A tyrosine sits on a helix of the target, a PIN domain nuclease from the TACK group, in a site that mixes aromatic and aliphatic side chains with charged ones. A 94-residue minibinder meets this surface with its third and fourth helices and the loop between them. All structures and changes in binding described here are computed, not measured in the laboratory.

Target sequence: MEADEIVVDASVVVKWFLAEEDSEKALKLRDDHVSHKVILSAPTLMIYEVLNALKYSKVYSGEELSLIAKSLNGYGFKLYQLEGNLKERTIKTAAKHDLTIYDASYIALAEHLNTKLYTADNELAEKVPENVATIEEYPTQSNIREL

Starting binder sequence: SRIREELSKAIEHLERVIERADSVSEEEFIREVKEFVERFKPERVPPEAFSGVIRLMISLLDAVAADGGDLSREDMVEYMKLLLKRLKERRAEQ

Predicted complex (target, then binder):
Amino acid sequence: MEADEIVVDASVVVKWFLAEEDSEKALKLRDDHVSHKVILSAPTLMIYEVLNALKYSKVYSGEELSLIAKSLNGYGFKLYQLEGNLKERTIKTAAKHDLTIYDASYIALAEHLNTKLYTADNELAEKVPENVATIEEYPTQSNIREL
Amino acid sequence: SRIREELSKAIEHLERVIERADSVSEEEFIREVKEFVERFKPERVPPEAFSGVIRLMISLLDAVAADGGDLSREDMVEYMKLLLKRLKERRAEQ
Repeated sequence: MEADEIVVDASVVVKWFLAEEDSEKALKLRDDHVSHKVILSAPTLMIYEVLNALKYSKVYSGEELSLIAKSLNGYGFKLYQLEGNLKERTIKTAAKHDLTIYDASYIALAEHLNTKLYTADNELAEKVPENVATIEEYPTQSNIREL
Repeated sequence: SRIREELSKAIEHLERVIERADSVSEEEFIREVKEFVERFKPERVPPEAFSGVIRLMISLLDAVAADGGDLSREDMVEYMKLLLKRLKERRAEQ
């Protein structure tokens, strides 16, 4: 069986590197991706957002941040450019839900892939529940059928 | 103190893994990294022994040492040296 593809945003991936609430589910997601149980997809924007958040946290030295950046490349995220149909979907999604282009790019990608965005932003999940789930909703058992 | 003792154990273990990195096979190196992570992961250490950053750096080692990880041996050694620096700084604060 092929692994399921899901979209993840920076709020989840940052939890791999910062001590924040609800890190357990985000770390499980990381482990599932590394073991090829799921495919993690995102706009290329996600990498910028993660590195920017880590830089401004002041937690890591420049040398540490450089190695973290290299490890992000090594995780094998499936990254999507803002072009073609995704660009048009992103603009429509932003207008429809009154979102930033940044947030809309993740949701439009999830729509395009016929999957969900997992986020730590509860307000975003409440705003667009058809395409957005909270990281707390991430399943921990690979054999359980959905409801 | 118990915190200082646990930090010293982690430092000594990590120093051995780093020291051996050039002389062991890739498979043995990965096994040694995984043994370090298993011993010092958050479930196995007193909650206050390591800072949150140290715990997350150890957790990252676990992820990159998995079969799907893509850091070279050289990058992993550099990362472990940076972790070693943080462990020594934390011990000095004790």

Each variant is built on, and compared with, the working design, the best binder up to that point.

## Variant 1: G68E

Binder G68 lies in the loop after helix 3, with no stable target contact. G68E is predicted to make the binder engage the target no differently. The glutamate finds no partner, and although binder D75 stops resting against target K70, no cost is apparent. The swap is not kept.

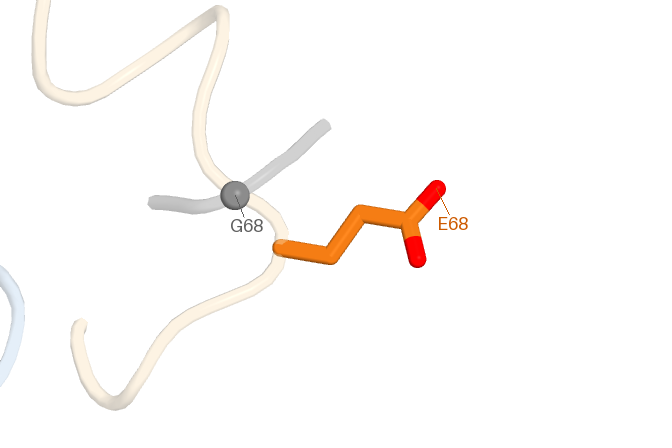
G68E, with the old side chain gray and the new one orange; target residues, blue in close-ups, are too distant to appear. These views use one predicted model apiece and draw its polar contacts as dashes; a bond that most other predictions lack is treated as absent in the text.

## Variant 2: P42F

Binder P42, in another loop, also lacks a lasting contact. What P42F does is leave predicted binding as it was. The phenylalanine does not engage the target either, so its hydrophobic surface probably goes unused. Proline stays.

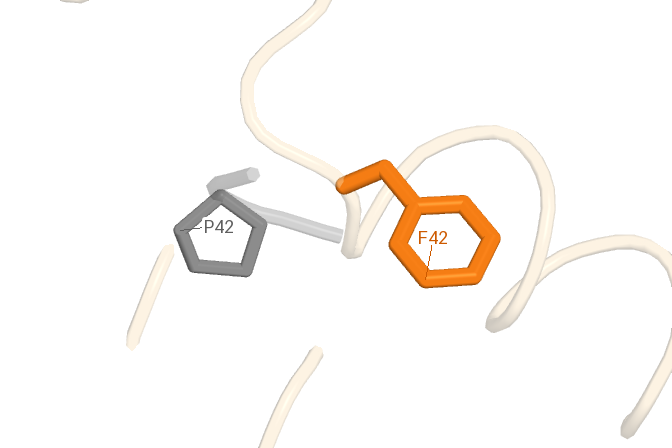
P42F, with no target residue near enough to be drawn.

## Variant 3: M57Y

Binder M57, in helix 3, only grazes target Y60 and E64. Given M57Y, binding is expected to improve. The tyrosine lies against E64 and hydrogen bonds to it, plausibly because a ring bearing a hydroxyl suits both the stem and the carboxylate of glutamate. M57Y enters the working design.

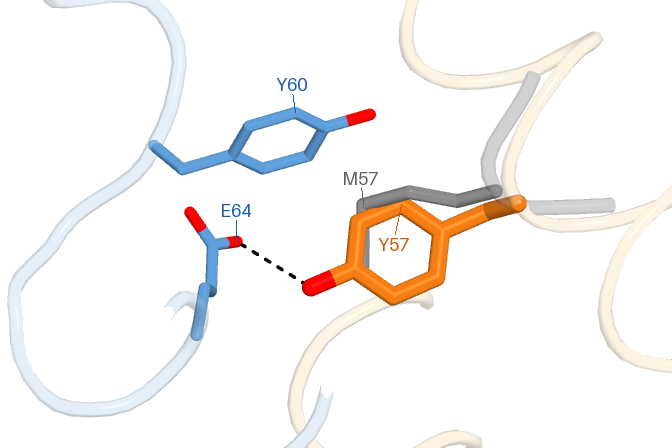
M57Y beside target Y60 and E64.

## Variant 4: L56I+L71D

Binder L56, in helix 3, rests on target F17, L18 and A19, while loop residue L71 meets target K70 and S71. Judged against the working design, the L56I+L71D variant's modelled hold is looser. I56 keeps the same partners, whereas D71 loses its own. A short acid seems a poor substitute for leucine's packing, although the isoleucine may share the blame. Both leucines stay.

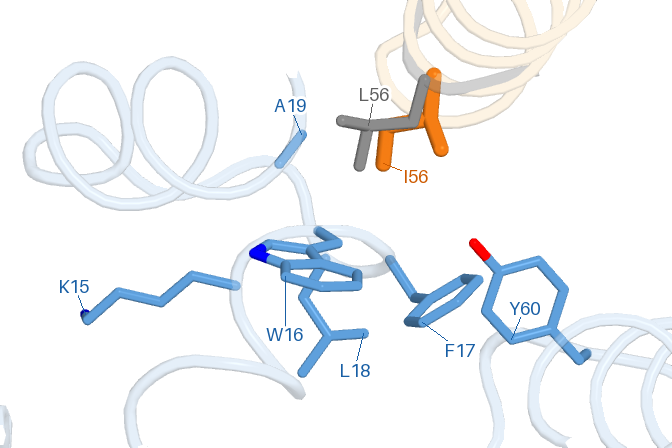
L56I among target K15, W16, F17, L18, A19 and Y60.

## Variant 5: G52S+D75N

Binder G52, in helix 3, brushes target A19, and binder D75, in helix 4, forms a salt bridge with target K70. The binder bearing G52S+D75N is predicted to underperform the working design. S52 still only brushes A19, but N75 lets go of K70. The binder shifts, gaining some contacts and losing others, including that of its L60 with target F17. Losing the charge pair is a likely cause, though not an isolated one. Neither swap is kept.

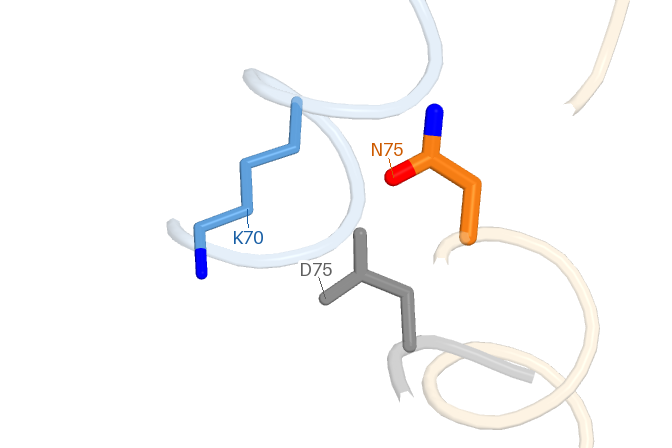
D75N beside target K70.

## Variant 6: E78R

Binder E78, in helix 4, leans on target L67. Relative to the working design, E78R does not alter the computed association. Arginine keeps that contact while bringing its positive charge near target K70, which suggests that charge matters little here. Glutamate remains in the working design.

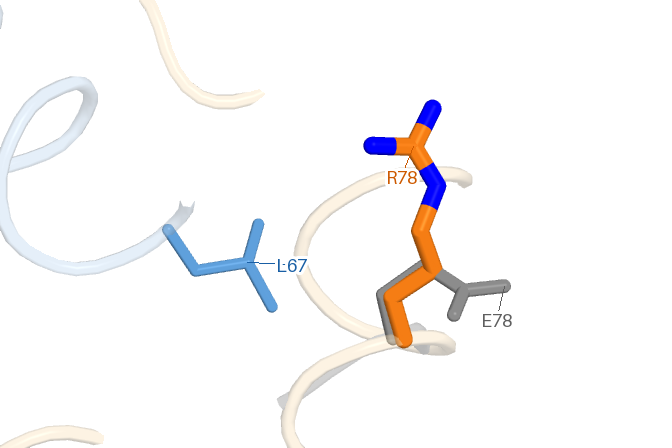
E78R beside target L67.

## Variant 7: S59A+L82I

Binder S59, in helix 3, hydrogen bonds to target R30, and binder L82, in helix 4, lies across target E63 and E64. S59A+L82I is predicted to make the design bind far worse. The binder can no longer be placed reliably, so its new contacts are unknown. Alanine lacks the bonding hydroxyl and isoleucine branches closer to the backbone; either could be responsible. Both are dropped.

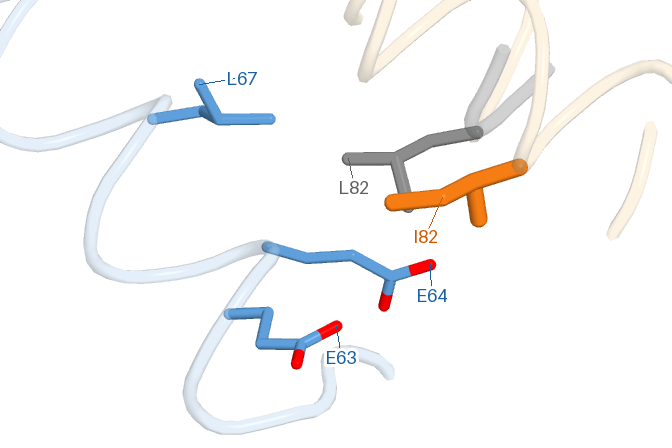
L82I with target E63, E64 and L67.

## Variant 8: S59P

Here binder S59, the partner of target R30, changes alone. The effect of S59P is to reduce predicted binding. Proline makes no lasting contact, the binder shifts, and its Y57 no longer lies against target E64. Proline removes the hydroxyl and tends to distort helices, so the cost may reflect both effects. Serine stays.

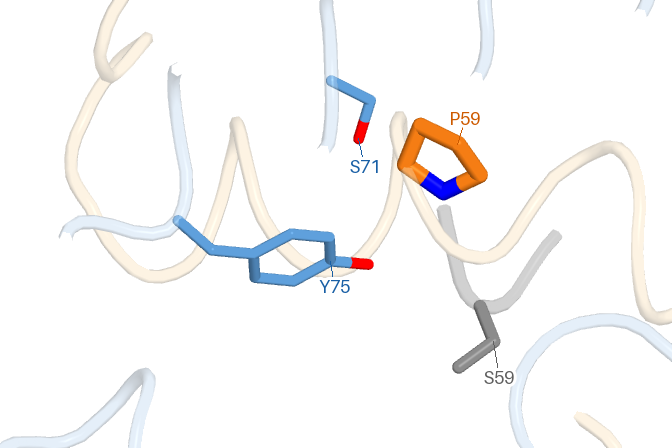
S59P with target S71 and Y75.

## Variant 9: V53A+L82A

Binder V53, in helix 3, lightly meets target V59 and Y60, while binder L82 covers target E63 and E64. Given V53A+L82A, expected binding is greatly diminished. No dependable arrangement of the complex emerges, perhaps because the alanines remove too much nonpolar surface. Position 82 also changes in variant 7, which points to the leucine without isolating it. The pair is discarded.

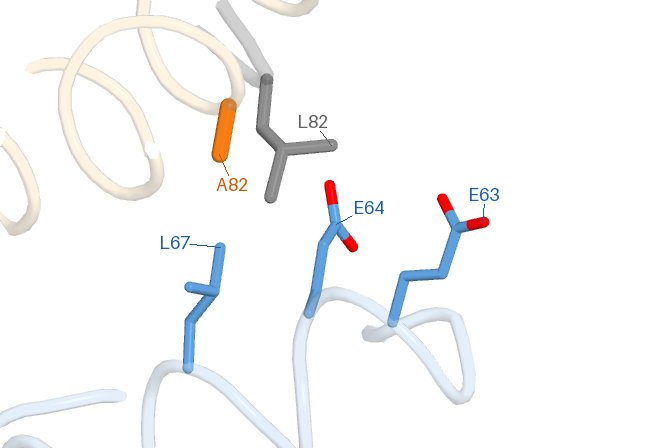
L82A with target E63, E64 and L67.

## Variant 10: D67K+D70M

Binder D67, at the end of helix 3, has no stable partner, and loop residue D70 touches target G74. Against the working design, the D67K+D70M variant's predicted hold is firmer. K67 reaches target V34 and hydrogen bonds to the backbone of target Y75, while M70 spreads over S71, G74 and Y75. Longer, flexible side chains appear to cover surface the aspartates miss. Neither can be credited alone, and both are carried forward.

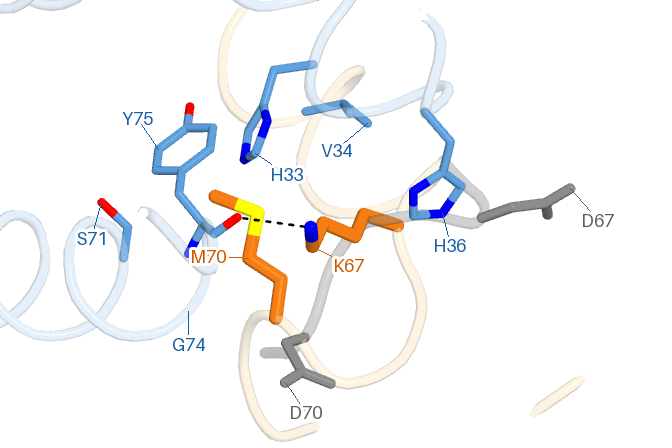
D67K+D70M with target V34, H36, S71, G74 and Y75.

## Variant 11: E78I

Binder E78 still rests against target L67. The binder bearing E78I is predicted to perform like the working design. Isoleucine preserves the contact, suggesting that the carbon portion of quite different side chains can serve here. The swap is not adopted.

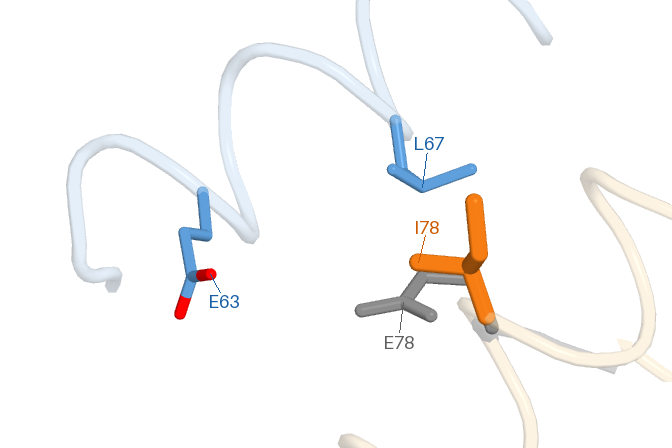
E78I beside target E63 and L67.

## Variant 12: D62R+E78R

Binder D62, in helix 3, makes no persistent contact, and binder E78 adjoins target L67. Relative to the working design, D62R+E78R strengthens the modelled association. R78 retains L67, but binder L82 loses its contact with that residue, and the arginines approach like charges: R62 near target R30, and R78 near target K70. These contacts do not explain the gain. The neutral result of E78R alone hints at D62R, although that comparison uses an earlier background. Both swaps are kept.

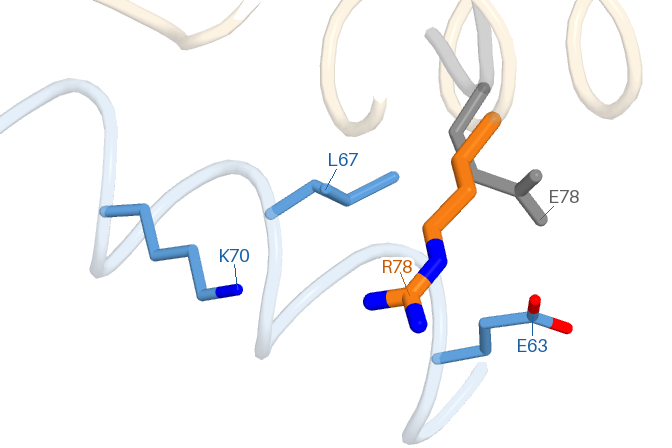
E78R with target E63, L67 and K70.

## Variant 13: Y57M

Binder Y57 lies against target E64 and hydrogen bonds to it. Y57M, which restores the starting residue, is predicted to make the design bind far better. Methionine only skims target Y60 and E64, and binder K67 loses touch with target V34, so the contacts offer no explanation. Since the opposite swap is favored in variant 3, the preference may depend on the intervening changes at positions 62, 67, 70 and 78. This becomes the working design.

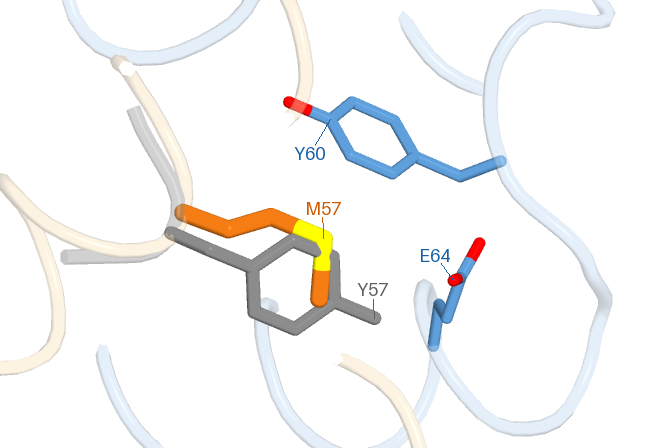
Y57M beside target Y60 and E64.

## Variant 14: R55E+M70A

Binder R55, in helix 3, has no regular partner, whereas binder M70 spans target S71, G74 and Y75. What R55E+M70A does is reduce predicted binding. E55 stays unengaged, A70 reaches only G74, and binder L60 loses target S71. Added packing by binder M57 and R78 does not compensate. Shortening the methionine is the likelier cause, though the charge reversal may contribute. Neither swap is retained.

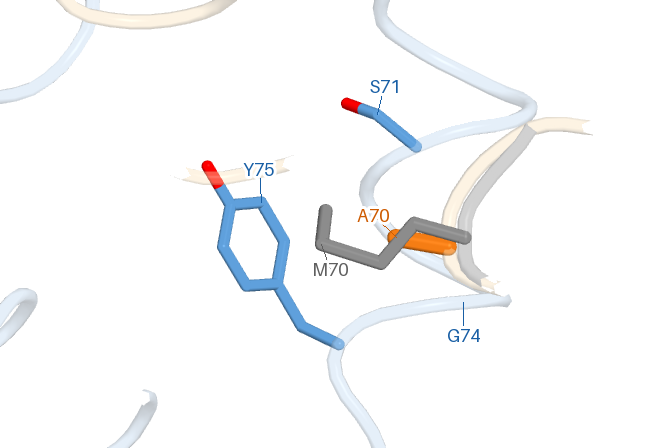
M70A with target S71, G74 and Y75.

## Variant 15: K67Y

Binder K67 now lies against target Y75. Given K67Y, binding is expected to be sharply diminished. The tyrosine meets target V34 and H36 instead of Y75. A bulky, neutral ring may fit this edge less well than a flexible, positive chain. Lysine stays.

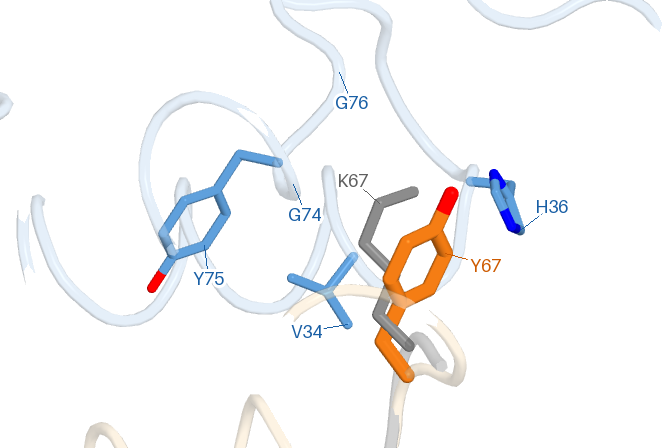
K67Y with target V34, H36, G74, Y75 and G76.

## The final design and the target's preferences

Variant 13 is the best overall. It differs from the start by D62R+D67K+D70M+E78R and is predicted to bind far better, with a confidently modelled interface.

Final binder sequence: SRIREELSKAIEHLERVIERADSVSEEEFIREVKEFVERFKPERVPPEAFSGVIRLMISLLRAVAAKGGMLSREDMVRYMKLLLKRLKERRAEQ

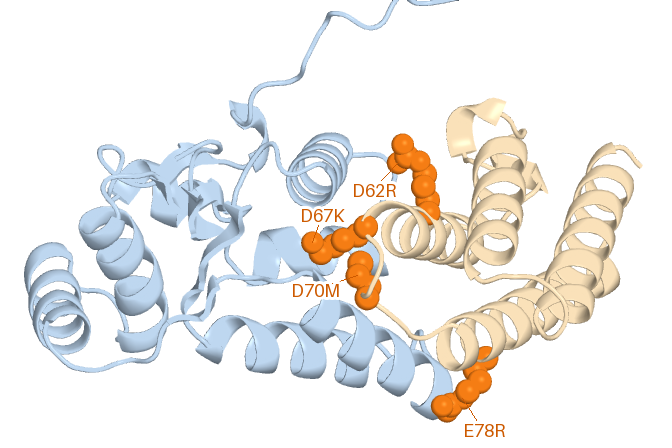
The final complex, with the target pale blue, the binder pale orange and side chains that differ from the start as orange spheres.

The predictions favor a nonpolar face on binder helix 3: V53 against target V59 and Y60, L56 against F17 and L18, and L60 against F17, S71 and Y75. Beside it, binder S59 hydrogen bonds to target R30, and in the final complex binder R62 forms a salt bridge with target D31. Around target Y75, long, flexible side chains are favored, namely binder K67 and M70, with L71 covering target K70 and S71 nearby. On helix 4, binder Y79 and L82 supply packing, flanked by salt bridges from binder D75 to target K70 and from binder R86 to target E64.

Binder position 78 tolerates acidic, basic and aliphatic residues, while position 57 depends on context, with methionine favored in the final background. The predictions disfavor proline at 59 and tyrosine at 67. On the less certain evidence of paired swaps, they also disfavor shrinking or reshaping L82, shortening M70, placing an acid at 71 and neutralizing D75.